Scientist: An exposed phenylalanine sits among the glutamates of a helix in our target, an ATP-binding protein from Bacteroidota.

The target sequence is: MTRDQLDNLISQGEHTRLEFKRQLSAADRIARTLAAFANTSGGTILIGVADNGKIVGVSSEFREIEKIEKATDQLVEPALLVSYETITPDGRIVLIINVKESDEKPHYLVDEAGKRTIYIRAKDKSVPTSKLIITPDMATTELLRSPMARTLIQYLRKNDHITADKFAKLINISDYRAGKLLRQLAERGLLMLIDKPRPVRYSLKLTD

The starting nanobody is: EVQLVESGGGLVQAGGSLRLSCVASGITLGRSFTAWYRQPPGNERDWVATILRTYTKYADSVKGRFTVSRDNAKNTLYLQMNSLEPEDTATYYCWDRSKDIWGQGTLVTVSS

How do they meet?

Colleague: Every structure and outcome here comes from prediction, with nothing measured. The binder's Phe33, Thr50, Leu52 and Tyr55 cover a hydrophobic patch formed by the target's Phe62 and Ile65. Around it, the binder's Arg31, Arg53, Lys57 and Arg97 form salt bridges with the target's Asp73, Glu69, Glu61 and Glu66, respectively.

Scientist: What happens with isoleucine in place of Phe33 and aspartate in place of Ser98?

Colleague: Computed binding goes down. Phe33, in CDR1, rests against target Phe62, Ile65 and Glu66, while Ser98, in CDR3, has no stable partner. The variant has no reliable pose, so its new contacts are unknown.

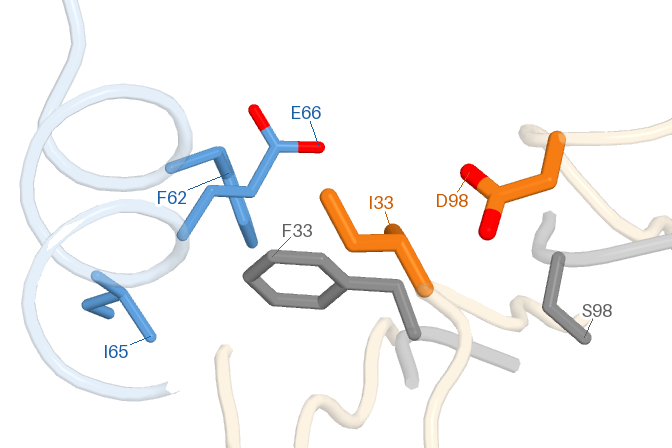
Isoleucine in place of Phe33 and aspartate in place of Ser98, with old side chains gray, new ones orange, and target Phe62, Ile65 and Glu66 blue. Dashes in these pictures mark polar contacts in a single prediction; only those that persist from model to model count as bonds in the text.

Scientist: How about leucine in place of Phe33, tryptophan in place of Thr50, histidine in place of Leu52 and valine in place of Tyr55?

Colleague: The combination is predicted to be harmful. Phe33 and the three CDR2 residues cover target Phe62 and Ile65, so reshaping them together may spoil the fit. No dependable structure emerges to confirm that.

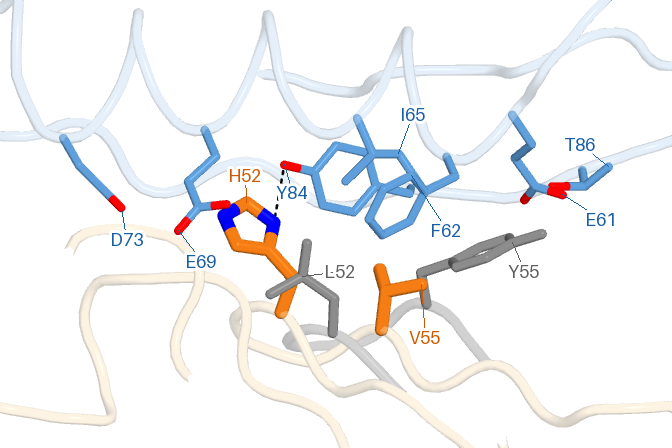
Valine in place of Tyr55 and histidine in place of Leu52, with target Phe62, Ile65 and Glu69.

Scientist: And arginine in place of Gly30, with leucine in place of Arg31?

Colleague: This CDR1 pair is predicted to diminish binding. Gly30 has no lasting contact, but Arg31 pairs with target Asp73, which leucine cannot do. The placement is too uncertain to tell whether the new arginine takes over.

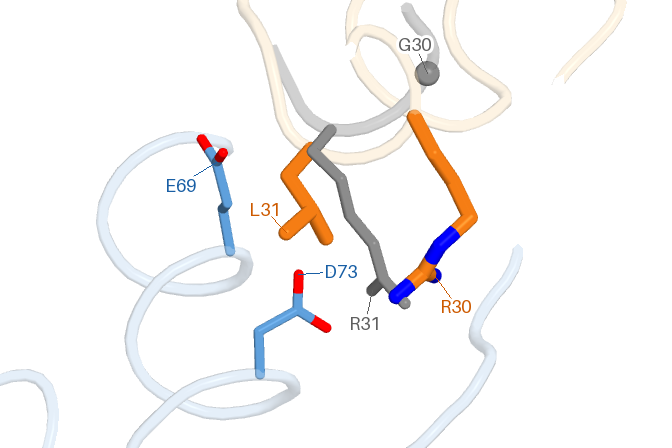
Leucine in place of Arg31 and arginine in place of Gly30, with target Glu69 and Asp73.

Scientist: What about glycine in place of Arg31, alanine in place of Thr50, proline in place of Leu52 and arginine in place of Tyr55?

Colleague: Computed binding drops, with no settled pose. The side chain bridging to target Asp73 disappears, and three residues covering its hydrophobic patch change. Proline may also distort CDR2, but no single mutation can be blamed.

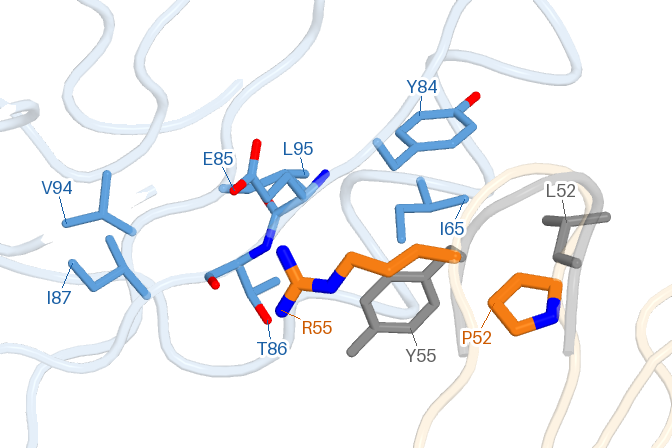
Arginine in place of Tyr55 and proline in place of Leu52, overlaid on the earlier pose, with target Ile65, Tyr84 and Thr86.

Scientist: Suppose we have leucine in place of Arg31 and arginine in place of Leu52?

Colleague: That is predicted to be harmful. Leucine gives up the salt bridge to target Asp73, and arginine brings charge where Leu52 touches target Ile65 and Glu69. The hydrophobic Ile65 may tolerate that poorly, though the new arrangement is unresolved.

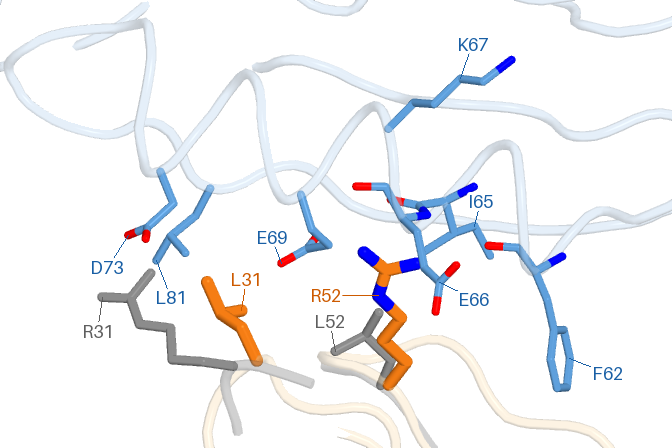
Arginine in place of Leu52 and leucine in place of Arg31, overlaid on the earlier pose, with target Ile65, Glu69 and Asp73.

Scientist: What of aspartate in place of Gly30, lysine in place of Phe33, phenylalanine in place of Tyr55 and serine in place of Arg97?

Colleague: Computed binding falls, so the starting design remains the current lead. Gone are the ring against target Phe62 at position 33, the hydroxyl that can bond to target Glu61, and the charge paired with target Glu66. Without a trustworthy pose, their roles stay unclear.

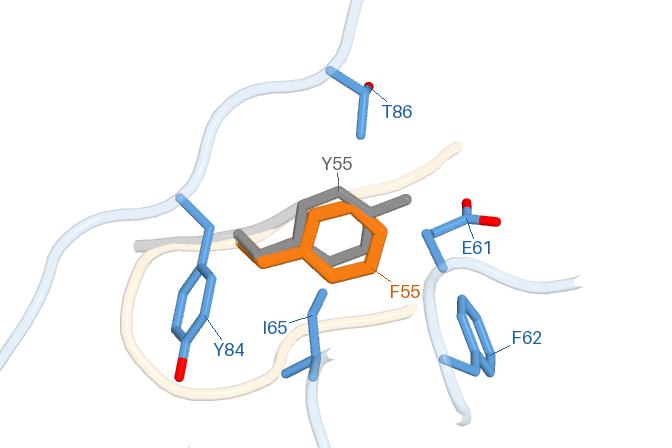
Phenylalanine in place of Tyr55, overlaid on the earlier pose, with target Glu61, Phe62 and Thr86.

Scientist: And serine in place of Thr50, with isoleucine in place of Leu52?

Colleague: The pair is predicted to boost binding and becomes the current lead. Ser50 still touches target Phe62, while Ile52 adds the target's Phe62 and Glu66 to the contacts with Ile65 and Glu69. Its branching may suit the helix better, though neither mutation is isolated. The binder's Arg31 also gains a salt bridge to target Glu69 and hydrogen bonds to target Thr72 and the Leu80 backbone. Meanwhile, its Phe33 leaves target Ile65, and its Tyr55 leaves target Tyr84.

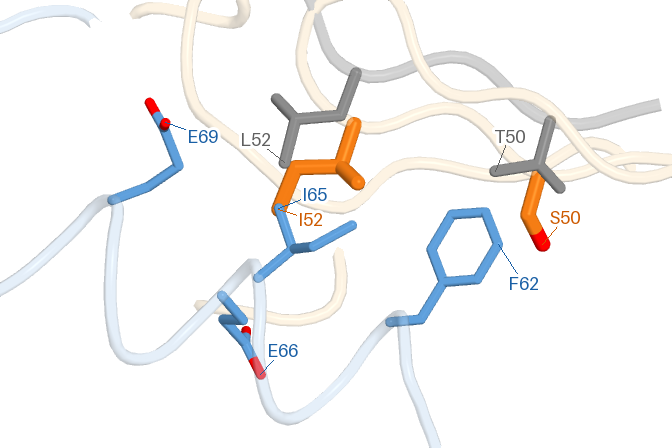
Isoleucine in place of Leu52 and serine in place of Thr50, with target Phe62, Ile65, Glu66 and Glu69.

Scientist: From there, what about tyrosine in place of Phe33 and glycine in place of Ile52?

Colleague: Computed binding goes down sharply, leaving no clear pose. Glycine removes the side chain lying across the target helix, probably leaving a gap. Tyrosine adds a hydroxyl to the ring that meets target Phe62 and Glu66.

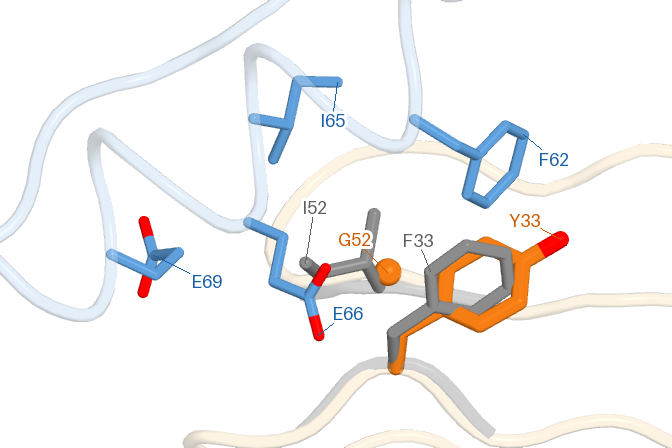
Tyrosine in place of Phe33 and glycine in place of Ile52, overlaid on the earlier pose, with target Phe62, Ile65 and Glu66.

Scientist: How do phenylalanine in place of Arg53 and tryptophan in place of Tyr55 fare?

Colleague: They are predicted to be very harmful. In CDR2, Arg53 pairs with target Glu69 and bonds to the backbone of target Val82, while Tyr55 hydrogen-bonds to target Glu61 and Thr86. The new rings cannot be placed reliably, but presumably fail to reproduce those polar links.

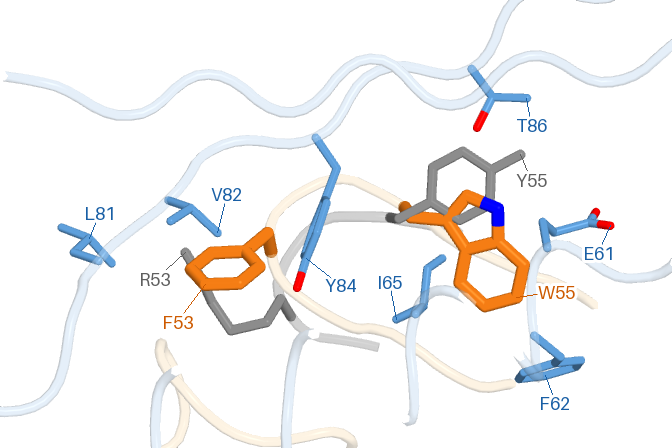
Tryptophan in place of Tyr55 and phenylalanine in place of Arg53, with target Glu61, Val82 and Thr86.

Scientist: And methionine in place of Arg31, with phenylalanine in place of Tyr55?

Colleague: Computed binding falls steeply, and the pose is uncertain. Methionine cannot make Arg31's salt bridges to target Glu69 and Asp73, and phenylalanine has no hydroxyl for target Glu61 and Thr86. Similar bulk seems insufficient here.

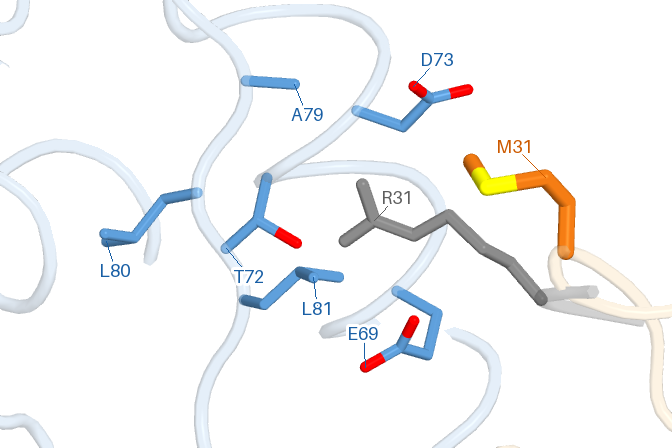
Methionine in place of Arg31, overlaid on the earlier pose, with target Glu69, Thr72 and Asp73.

Scientist: What about lysine in place of Arg31 and aspartate in place of Arg97?

Colleague: This is predicted to diminish binding. Lys31 keeps only the bridge to target Asp73. Arg97 pairs with target Glu66 but sits near the positive target Arg63; Asp97 reverses that, exchanging one likely repulsion for another. The binder's Ile52 also loses target Glu69, and its Arg53 loses target Leu81 and Val82.

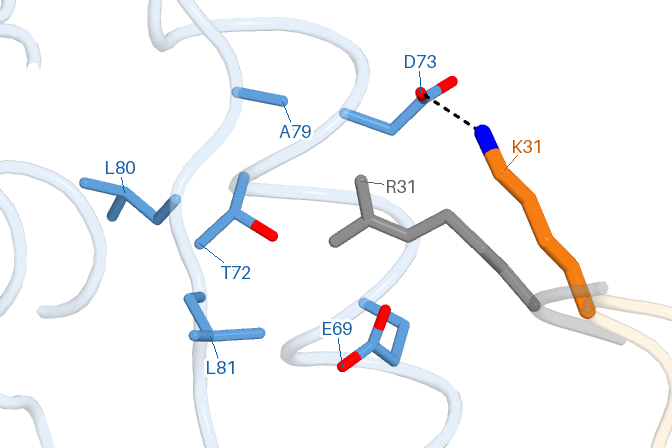
Lysine in place of Arg31, with target Glu69, Thr72 and Asp73.

Scientist: Suppose we have isoleucine in place of Arg53 and proline in place of Thr56?

Colleague: A large loss of binding is predicted, with no dependable pose. Isoleucine cannot form the salt bridge to target Glu69. Thr56 only grazes target Phe62, but proline there might bend CDR2 beside the binder's Tyr55.

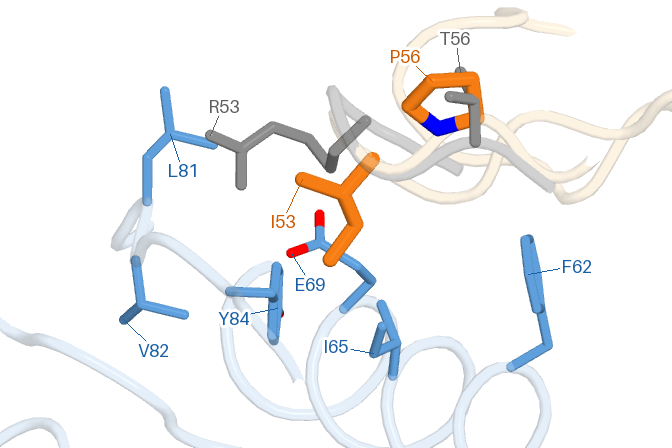
Isoleucine in place of Arg53 and proline in place of Thr56, overlaid on the earlier pose, with target Phe62, Glu69 and Val82.

Scientist: What comes of arginine in place of Gly30 and serine in place of Arg97?

Colleague: Computed binding goes up, making this the current lead. Arg30 adds a salt bridge to target Asp73. Ser97 trades a salt bridge for a hydrogen bond to target Glu66, perhaps relieving repulsion from target Arg63, which the binder's Phe33 now touches. Either mutation could contribute. The gain comes despite binder Arg31 losing its bonds to target Thr72 and Leu80, and binder Ile52 leaving target Glu69.

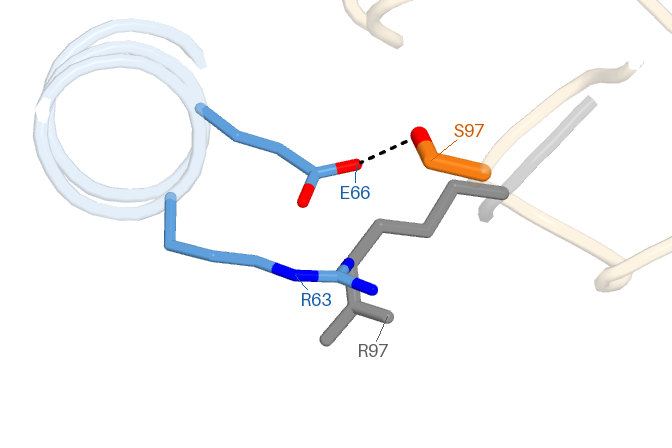
Serine in place of Arg97, with target Arg63 and Glu66.

Scientist: And lysine in place of Arg30, with tyrosine in place of Ser50?

Colleague: Together they are predicted to be strongly harmful. Lysine keeps the charge that pairs with target Asp73, but has less reach. Tyrosine may be too bulky where serine meets target Phe62, although no reliable structure shows this.

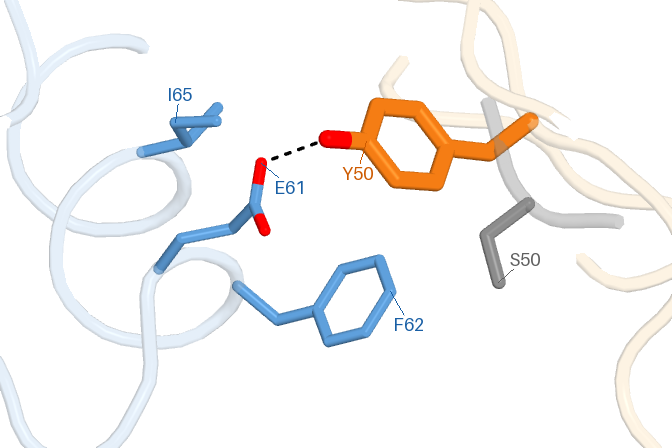
Tyrosine in place of Ser50, with target Glu61, Phe62 and Ile65.

Scientist: How about leucine in place of Arg31 and aspartate in place of Ser98?

Colleague: This variant is predicted to be helpful and becomes the current lead. Leu31 exchanges the salt bridge to target Asp73 for packing along the target's Glu69, Lys70 and Asp73, while Asp98 only brushes target Glu66 and Lys70. Arg30 may make a second positive charge unnecessary. Yet Arg30 with Leu31 fares worse in the starting design, so the other mutations apparently matter.

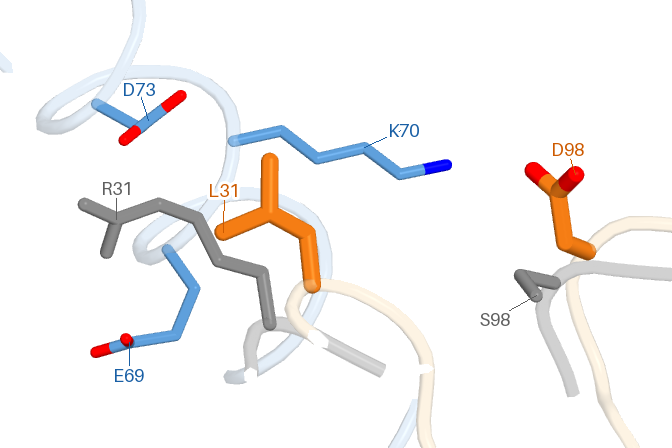
Leucine in place of Arg31 and aspartate in place of Ser98, with target Glu69, Lys70 and Asp73.

Scientist: What about isoleucine in place of Phe33, asparagine in place of Thr34, alanine in place of Ser50 and serine in place of Asp98?

Colleague: Computed binding rises, and all four pass into the current lead. Ile33 keeps the contacts with target Phe62, Arg63 and Glu66, and Ala50 stays against target Phe62, whose ring may favor a nonpolar neighbor. Neither Asn34, in CDR1, nor Ser98 has a stable partner. These nearly unchanged contacts do not explain the gain.

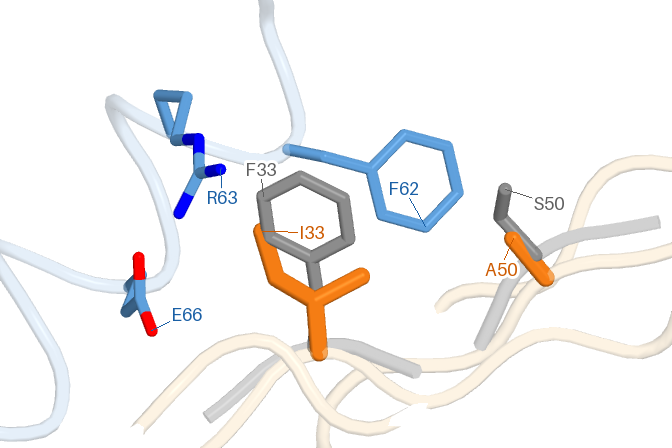
Isoleucine in place of Phe33 and alanine in place of Ser50, with target Phe62, Arg63 and Glu66.

Scientist: And leucine in place of Ile52, with leucine in place of Tyr55?

Colleague: That is predicted to diminish binding greatly, with no settled pose. Ile52 covers target Phe62, Ile65 and Glu66. Tyr55 spans the target's helix and its strand from Tyr84 to Thr86, hydrogen-bonding to both. Losing that ring and hydroxyl is the likelier cause, since the starting design accommodates Leu52.

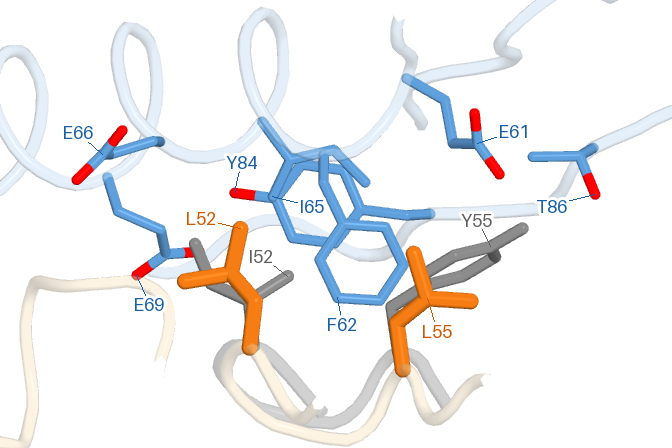
Leucine in place of both Tyr55 and Ile52, with target Glu61, Phe62, Ile65 and Thr86.

Scientist: Which design comes out best?

Colleague: The current lead, carrying Arg30, Leu31, Ile33, Asn34, Ala50, Ile52 and Ser97. Its computed binding is far better than the starting design's, and its interface is predicted with confidence.

Its sequence is: EVQLVESGGGLVQAGGSLRLSCVASGITLRLSINAWYRQPPGNERDWVAAIIRTYTKYADSVKGRFTVSRDNAKNTLYLQMNSLEPEDTATYYCWDSSKDIWGQGTLVTVSS

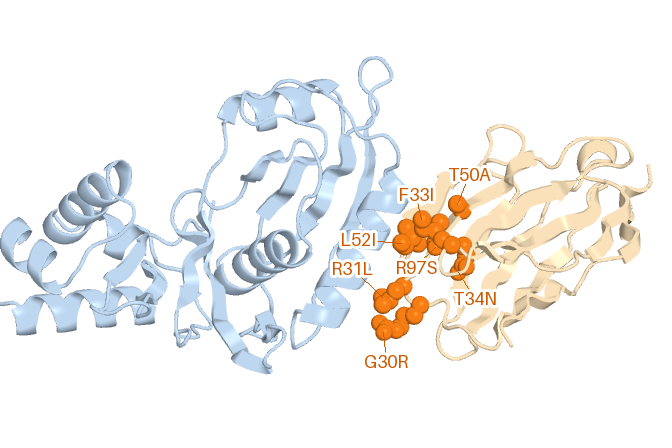
The whole final complex, with the target pale blue, the binder pale orange and side chains that differ from the start as orange spheres.

Scientist: So what does this target want from a binder?

Colleague: The predictions favor compact hydrophobic cover for the target's Phe62 and Ile65: isoleucine at binder position 52, a small residue at 50, and isoleucine or phenylalanine at 33, depending on the surrounding sequence. They also favor tyrosine at 55, linking target Glu61 and Thr86. Every variant replacing it fares worse, though always alongside other mutations.

Around that core, they favor positive side chains at binder positions 30, 53 and 57, facing the target's Asp73, Glu69 and Glu61. In that setting, leucine suits position 31, and neutral serine suits 97, near the opposite charges of target Arg63 and Glu66. They argue against bulk at 50, glycine, proline or charge at 52, hydrophobic replacements at 53, and giving up the tyrosine at 55.